Student: One arginine in this site lies far along the target's chain from the other site residues. What surrounds it?

Tutor: A loop rich in small residues, and helices offering hydrophobic and basic side chains. The target is a bacterial TraB family protein. Every structure and outcome here is a model's prediction, with nothing measured in a lab.

Student: The target reads: MSISLIGTVHAASGRANLAELVAILARHQPDIIFAEIPAANLDAYVNGSHGNLESNAVALYSKRQQVDVVPVDLIRPGDEFFRQSEEMFQQVERTSSTFRRLIDQHSLDTRDHGFPYLNSDRCDQAWAAIYEEVRATVEWIGDARLRQIFALWSETNDRRETAMLENISGYCIRSGLSYGVLLLGAGHRKAFMAKVKAQRDIGAPGVSWNFEDLVNEAV

The starting minibinder, our first parent, reads: SEDDDFTEEELLEIVDFFVNSLDPEADEEEIIEQLIALYNFLKEDGVPTEEALKYVDIALKKIKERLSQ

Here is the predicted structure of the unmutated complex.
Amino acid sequence: MSISLIGTVHAASGRANLAELVAILARHQPDIIFAEIPAANLDAYVNGSHGNLESNAVALYSKRQQVDVVPVDLIRPGDEFFRQSEEMFQQVERTSSTFRRLIDQHSLDTRDHGFPYLNSDRCDQAWAAIYEEVRATVEWIGDARLRQIFALWSETNDRRETAMLENISGYCIRSGLSYGVLLLGAGHRKAFMAKVKAQRDIGAPGVSWNFEDLVNEAV
Amino acid sequence: SEDDDFTEEELLEIVDFFVNSLDPEADEEEIIEQLIALYNFLKEDGVPTEEALKYVDIALKKIKERLSQ
Repeated sequence: MSISLIGTVHAASGRANLAELVAILARHQPDIIFAEIPAANLDAYVNGSHGNLESNAVALYSKRQQVDVVPVDLIRPGDEFFRQSEEMFQQVERTSSTFRRLIDQHSLDTRDHGFPYLNSDRCDQAWAAIYEEVRATVEWIGDARLRQIFALWSETNDRRETAMLENISGYCIRSGLSYGVLLLGAGHRKAFMAKVKAQRDIGAPGVSWNFEDLVNEAV
Repeated sequence: SEDDDFTEEELLEIVDFFVNSLDPEADEEEIIEQLIALYNFLKEDGVPTEEALKYVDIALKKIKERLSQ
């Protein structure tokens, strides 16, 4: 079993667009697409009513290619989690000019360079810098509630990334000789790859991950 | 190939995929870029220029409708 990791964004922006994502899928002809969604969202995802970039790309690709779509994310957190996280990011944005510059640069790089950037070390470094700036700014503000929100947000992402890797690994053991793609928001890419490396280091069997081959291939 | 040509109904569905994948707060430059991406996608699929421009116009109208809501 071989799986290629494709870092994505949820809405089209410049060169990171629907046609380009479909072209990536068409070039690689996966048997399986692992989707960063809970199982409850599968029907909306595959029929295109979910309405984001990844789901529309999968729906369009599926019109001409037979592919299995497998939801691998945890049950979605409640609305309060997202409201609190948004409050934290808004306070960081108001407080930190460095955060604003990092976000703006990431957005420009996404528009200008598309999926090659989203799947690059530079993008991984950009997200690491953004997350570190959030951490540092929350600490500087010194509000215990914001620290708790940041801790919960970090822990939730870690649990989701761990669960996705476990669900994919379990599916691949059952599925035999298949080729798959994981569509994963680019902000998870670095942490997810680190978890894959850690799992290989303890001798976990059965899955060969490709982190670079899909996006940087000459066409 | 011609054997796998999209029907008009499928082409309208593809237009909806492009329109719906766009950030609802996209600015004019981003909208233009997405319409160009749609046009190029249709051309690469073998849709004649006159027909591709028709679907791009439909997409633009749908985007404008979203913005007025």

Round one is Asp23→Glu, in a binder loop that grazes target Ala11 and Ala12. Does it affect binding?

Tutor: It seems to: predicted binding weakens, so the parent stays. Glu23 rests on target Ala11, while binder Phe17 loses target Lys63. These contacts don't clearly explain the drop.

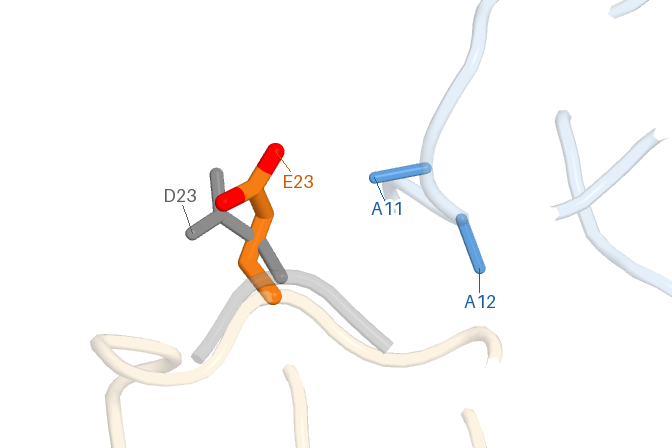
Asp23→Glu by target Ala11 and Ala12, with the old side chain gray, the new one orange and target residues blue. Here and below, any dashes link polar atoms that lie close in one sampled model; the description keeps to bonds found in a majority of the models.

Student: Next come Glu13→Gln and Leu22→Glu. Glu13, in the binder's first helix, forms a salt bridge with target Lys63; loop residue Leu22 brushes target Ala12. Better or worse than the parent?

Tutor: Far worse in the prediction, which finds no reliable pose. Losing a charge pair or making a hydrophobic position acidic could each be responsible.

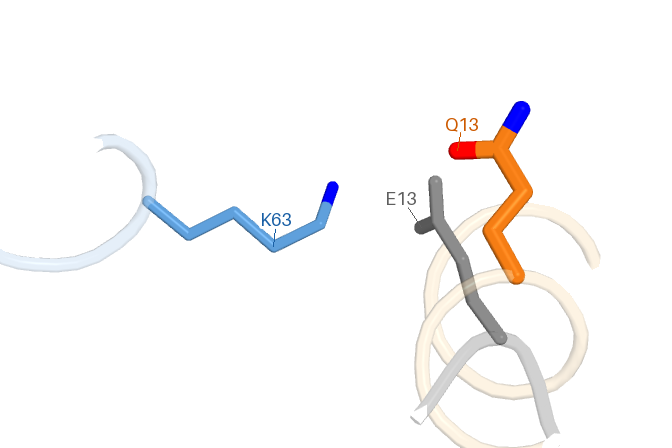
Glu13→Gln beside target Lys63.

Student: Glu30, in the binder's second helix, lies against target Arg111 and pairs with its charge. With Glu30→Asn, is the complex more or less stable?

Tutor: Much more stable, as modelled, and this becomes the parent. Asn30 hydrogen-bonds to the backbone of target Ala12 and Gly14. Binder Ser21 gains a hydrogen bond to target Asn56, and binder Asp23 and Gln34 settle on target Ala11 and Ala12. Small residues leave backbone accessible, which probably suits a short amide.

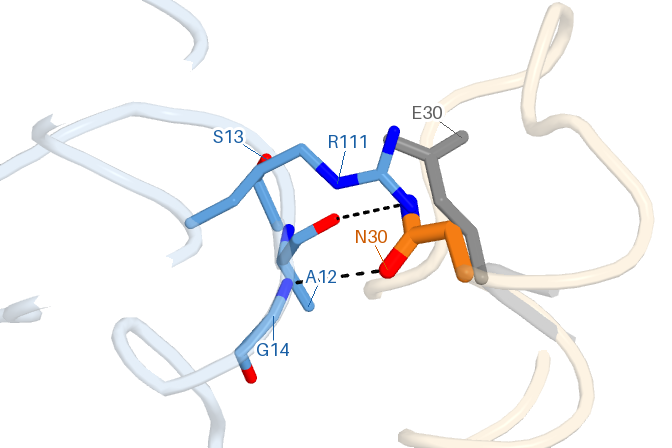
Glu30→Asn with target Ala12, Ser13, Gly14 and Arg111.

Student: Consider Phe6→Tyr with Phe17→Leu. Loop residue Phe6 leans on target Arg64. Phe17, in the first helix, covers target Asn56, Ala59, Leu60 and Lys63, with a backbone hydrogen bond to Asn56. Is binding raised, lowered or preserved?

Tutor: Preserved, by prediction, so the parent stays. Tyr6 keeps target Arg64, and Leu17 keeps target Asn56 and Leu60, hydrogen bond included. Position 17 apparently can manage without a ring.

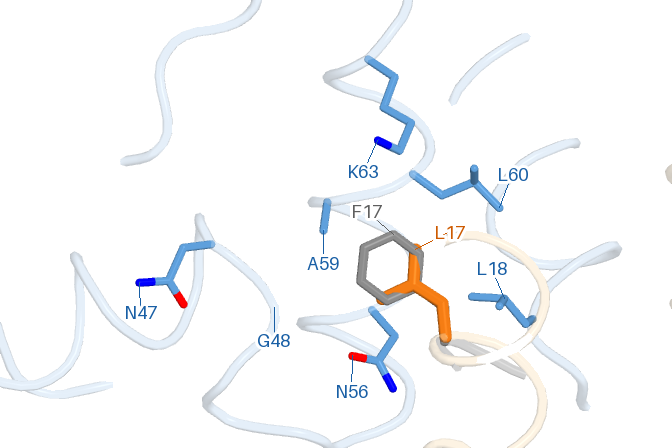
Phe17→Leu among target Asn56, Ala59, Leu60, Lys63 and their neighbors.

Student: Ser21 ends the first helix, touching target Leu53 and hydrogen-bonding to target Asn56 and, backbone to backbone, Ala12. Loop residue Asp27 pairs with target Arg111. Do Ser21→Gln and Asp27→Glu affect binding?

Tutor: They seem to: predicted binding weakens sharply, with no trustworthy pose. Glutamine may be too large where the backbones meet, though the longer acid could contribute.

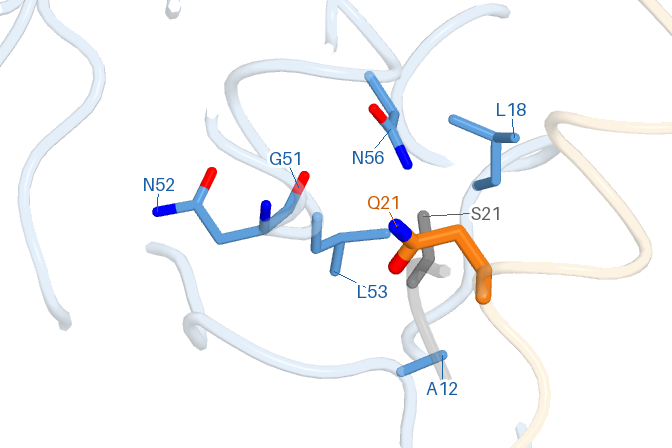
Ser21→Gln near target Ala12, Leu53 and Asn56.

Student: Would Leu22→Tyr with Phe41→Tyr bind better or worse? Leu22 skims target Ala11 and Ala12; Phe41, in the second helix, sits on target Ala19 and Leu60.

Tutor: Worse, the model says. Tyr22 still only skims, while Tyr41 trades target Leu60 for Val22. Binder Ile14 also loses target Leu60, and binder Asp4 its hydrogen bond to target Arg64. The hydroxyl at 41 may disturb this hydrophobic patch, but it isn't tested alone.

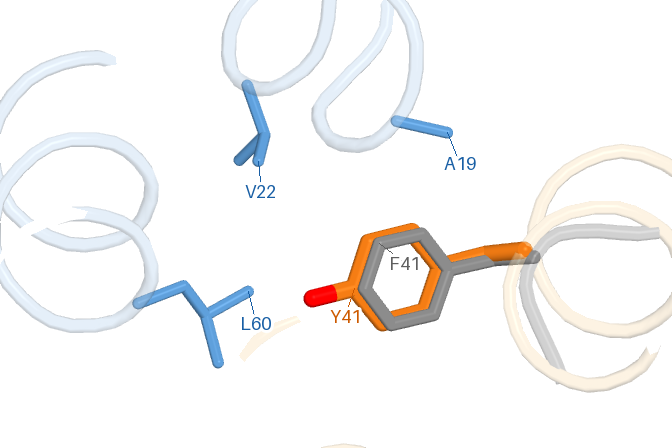
Phe41→Tyr with target Ala19, Val22 and Leu60.

Student: Glu13 pairs with target Lys63, and Asn20, on the same helix, barely reaches target Gly51 and Asn56. How stable is the complex with Glu13→Val and Asn20→Ser?

Tutor: About as stable as the parent's, as computed, so neither is kept. Val13 hardly meets target Lys63, while Ser20 hydrogen-bonds to target Asn56. Either the salt bridge is dispensable or gains elsewhere offset it.

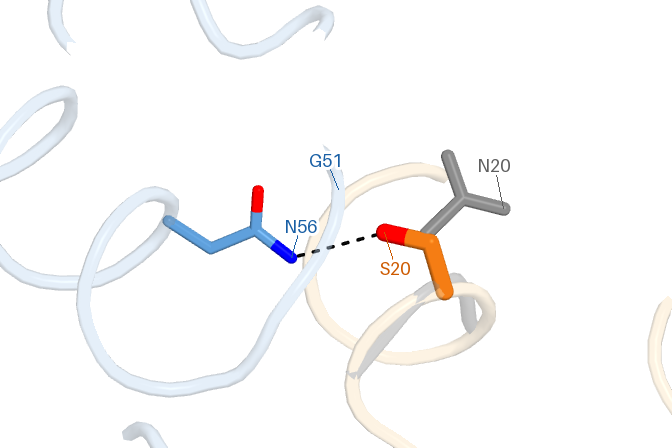
Asn20→Ser beside target Gly51 and Asn56.

Student: Consider Glu13→Lys with Glu33→Arg. Besides Glu13's bridge to target Lys63, Glu33 in the second helix bridges to target Arg111 and touches Gly14. What happens to binding?

Tutor: It is predicted to fall steeply. Lys13 has no lasting contact. Arg33 reaches target Asp112 and the Arg111 backbone, but sits near the like charge of target Arg15. Binder Asp4, Ile14 and Phe17 lose contacts too. Two charge reversals facing basic residues probably cost more than the new bonds repay.

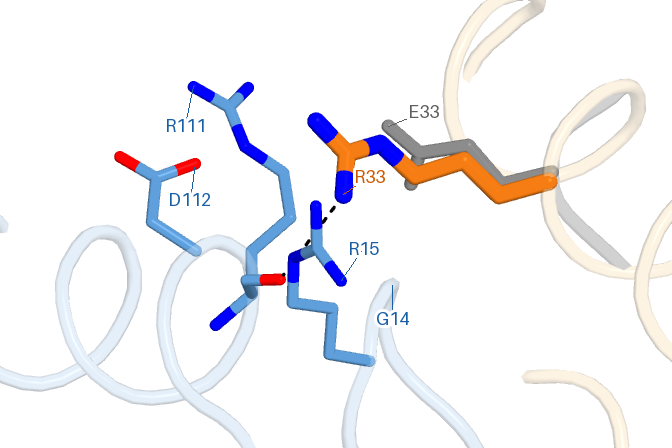
Glu33→Arg among target Gly14, Arg15, Arg111 and Asp112.

Student: Phe18, in the first helix, rests on target Leu18 and Ala19, and Phe41 on target Ala19 and Leu60. Do Phe18→Ile and Phe41→Leu affect binding?

Tutor: They seem to: modelled binding is far weaker, and the pose is uncertain. Both replacements are hydrophobic, so the size or flat shape of at least one ring likely matters.

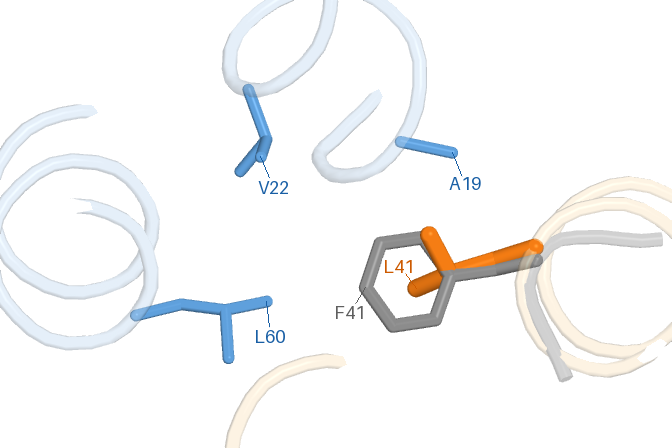
Phe41→Leu with target Ala19, Val22 and Leu60.

Student: And Glu33→Met with Phe41→Gln, at the residues meeting target Gly14 and Arg111, and Ala19 and Leu60, respectively? Better or worse?

Tutor: Predicted to be much worse, without a dependable pose. One swap removes a charge partner and the other puts a polar group on a hydrophobic patch; either could hurt.

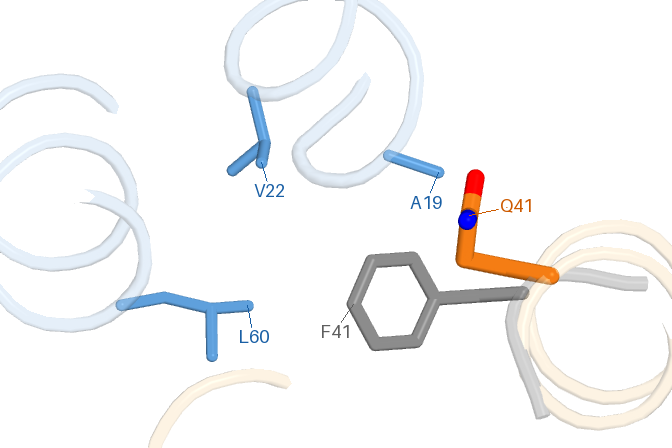
Phe41→Gln, laid onto the earlier design's pose, by target Ala19, Val22 and Leu60.

Student: Gln34, in the second helix, touches target Ala12 and hydrogen-bonds to the Gly14 backbone. Would Gln34→Val make the complex more or less stable?

Tutor: Less stable, by the model. Val34 only grazes target Ala12. Binder Glu33 picks up a bond to the target's Gly14 backbone, but binder Ser21 loses its bond to target Asn56. Valine presumably lacks the reach and polarity this loop needs.

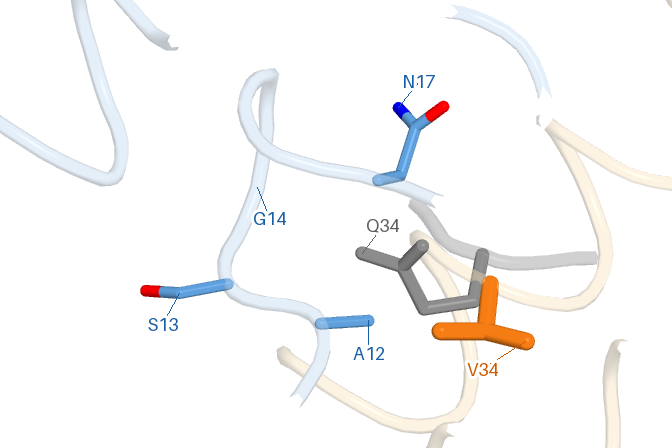
Gln34→Val near target Ala12, Ser13, Gly14 and Asn17.

Student: Consider Phe17→Leu again, now with Asp23→Ser. Phe17 spans target Asn56, Ala59, Leu60 and Lys63, and Asp23 rests on target Ala11. Raised, lowered or preserved?

Tutor: Predicted binding is raised, making this the parent. Leu17 keeps all but target Lys63, which binder Ile14 now touches, and Ser23 barely meets target Ala11. The smaller side chains may let the helix seat better. Leu17 brought no net gain alongside Tyr6, but neither swap here is isolated.

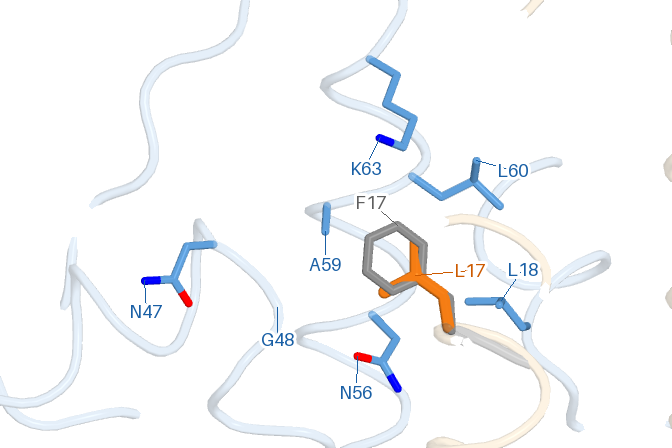
Phe17→Leu with target Asn56, Ala59, Leu60, Lys63 and nearby residues.

Student: Leu17 now lies on target Asn56, Ala59 and Leu60, and Gln34 holds target Ala12 and Gly14. Do Leu17→Met and Gln34→Trp affect binding?

Tutor: They seem to: expected binding drops greatly, and no pose is convincing. Tryptophan may crowd the target's loop, though flexible methionine could share the blame.

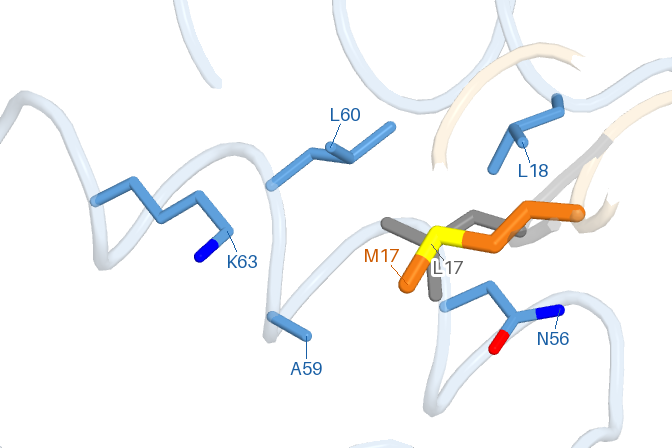
Leu17→Met near target Leu18, Asn56, Ala59, Leu60 and Lys63.

Student: Asn30 bonds to the backbone of target Ala12 and Gly14. Would Asn30→Gln bind better or worse?

Tutor: Far worse, in the prediction. Gln30 instead hydrogen-bonds to target Ser13 and leans on Arg111. Binder Gln34 loses its hold on the loop, and binder Ser21 its bond to target Asn56. One extra methylene apparently misplaces the amide and unsettles its neighbors.

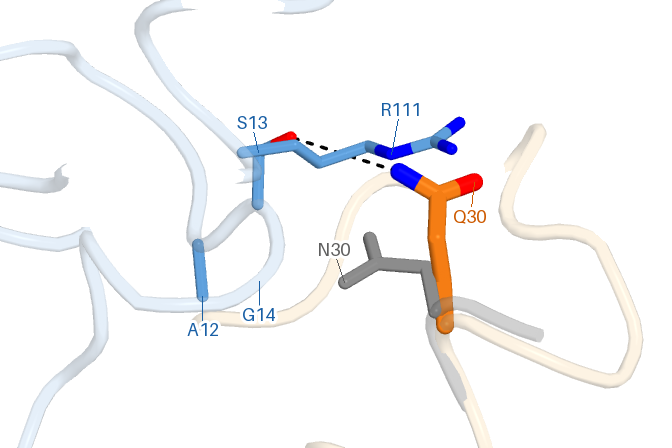
Asn30→Gln with target Ala12, Ser13, Gly14 and Arg111.

Student: Glu13 still pairs with target Lys63, while Leu38, in the second helix, has no regular target contact. With Glu13→Asp and Leu38→Ala, more or less stable?

Tutor: About equally stable, as modelled; the parent stays. Asp13 keeps the salt bridge and Ala38 stays out of contact. Flexible lysine can probably accommodate either acid.

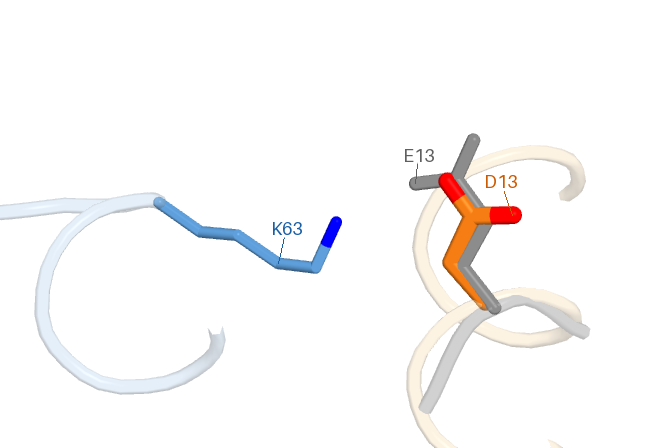
Glu13→Asp beside target Lys63.

Student: Consider Glu44→Lys and Thr49→Glu, in the binder's second and third helices, neither steadily touching the target. What do they do to binding?

Tutor: They are predicted to preserve it, and the parent is unchanged. Neither new residue engages the target, which likely explains why these charge changes are tolerated.

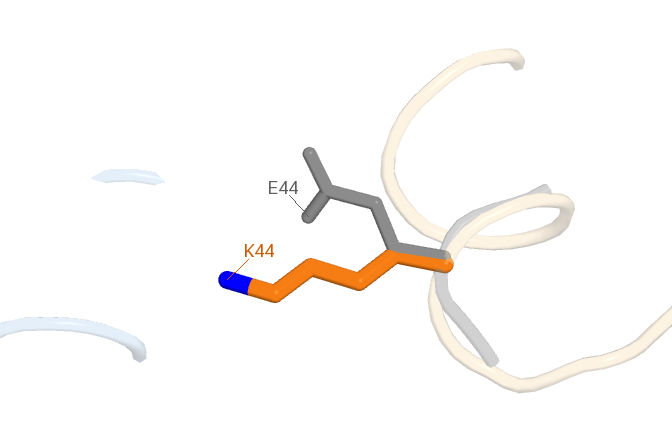
Glu44→Lys, with no target residue close enough to draw.

Student: Does Asn30→Asp, at the residue bonding to the target's Ala12 and Gly14 backbone, affect binding?

Tutor: It seems to: computed binding weakens. Asp30 forms a salt bridge with target Arg111 in place of those bonds, and binder Ser21 loses its bond to target Asn56. Aspartate has the length but cannot donate hydrogen bonds. With glutamate and glutamine also faring worse, the position appears to want both shortness and an amide.

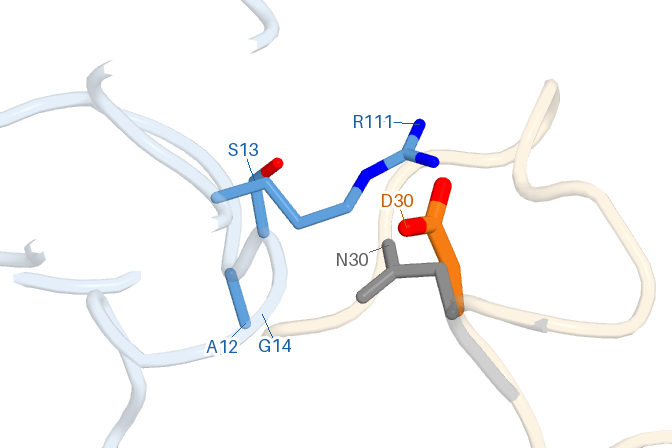
Asn30→Asp with target Ala12, Ser13, Gly14 and Arg111.

Student: Which design is best overall?

Tutor: The one carrying Glu30→Asn, Phe17→Leu and Asp23→Ser, predicted to bind far better than the start, with a confidently modelled interface: SEDDDFTEEELLEIVDLFVNSLSPEADEENIIEQLIALYNFLKEDGVPTEEALKYVDIALKKIKERLSQ

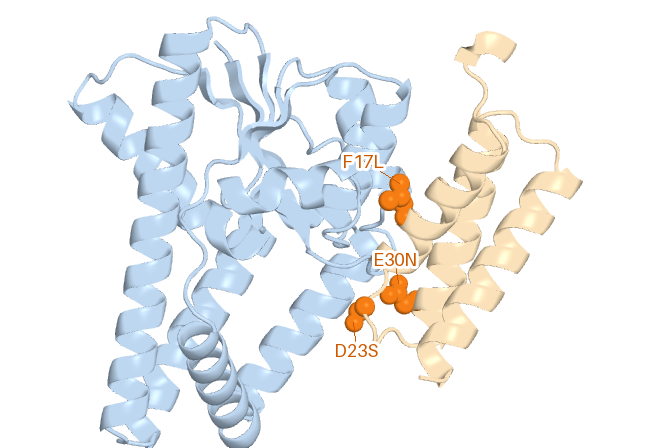
The final complex, target pale blue and binder pale orange, with side chains that differ from the start as orange spheres.

Student: So what does this target want from a binder?

Tutor: The predictions favor amides against the target's Ala12 to Gly14 loop: binder Asn30 above all, supported by Gln34, with small Ser21 close by. They favor hydrophobic cover for target Leu18, Ala19, Ala59 and Leu60, supplied by binder Ile14, Leu17, Phe18 and Phe41. Acids suit the basic rim: binder Asp27, Glu29 and Glu33 meet target Arg111, Glu13 meets target Lys63, and Asp45 meets target Arg64, although position 13 has some latitude.

They disfavor lengthening or charging position 30, even for a salt bridge, and putting valine at 34. On the weaker evidence of paired swaps, avoid bulk at 21 and 34, positive charges at 13 and 33, and replacing the phenylalanines at 18 and 41.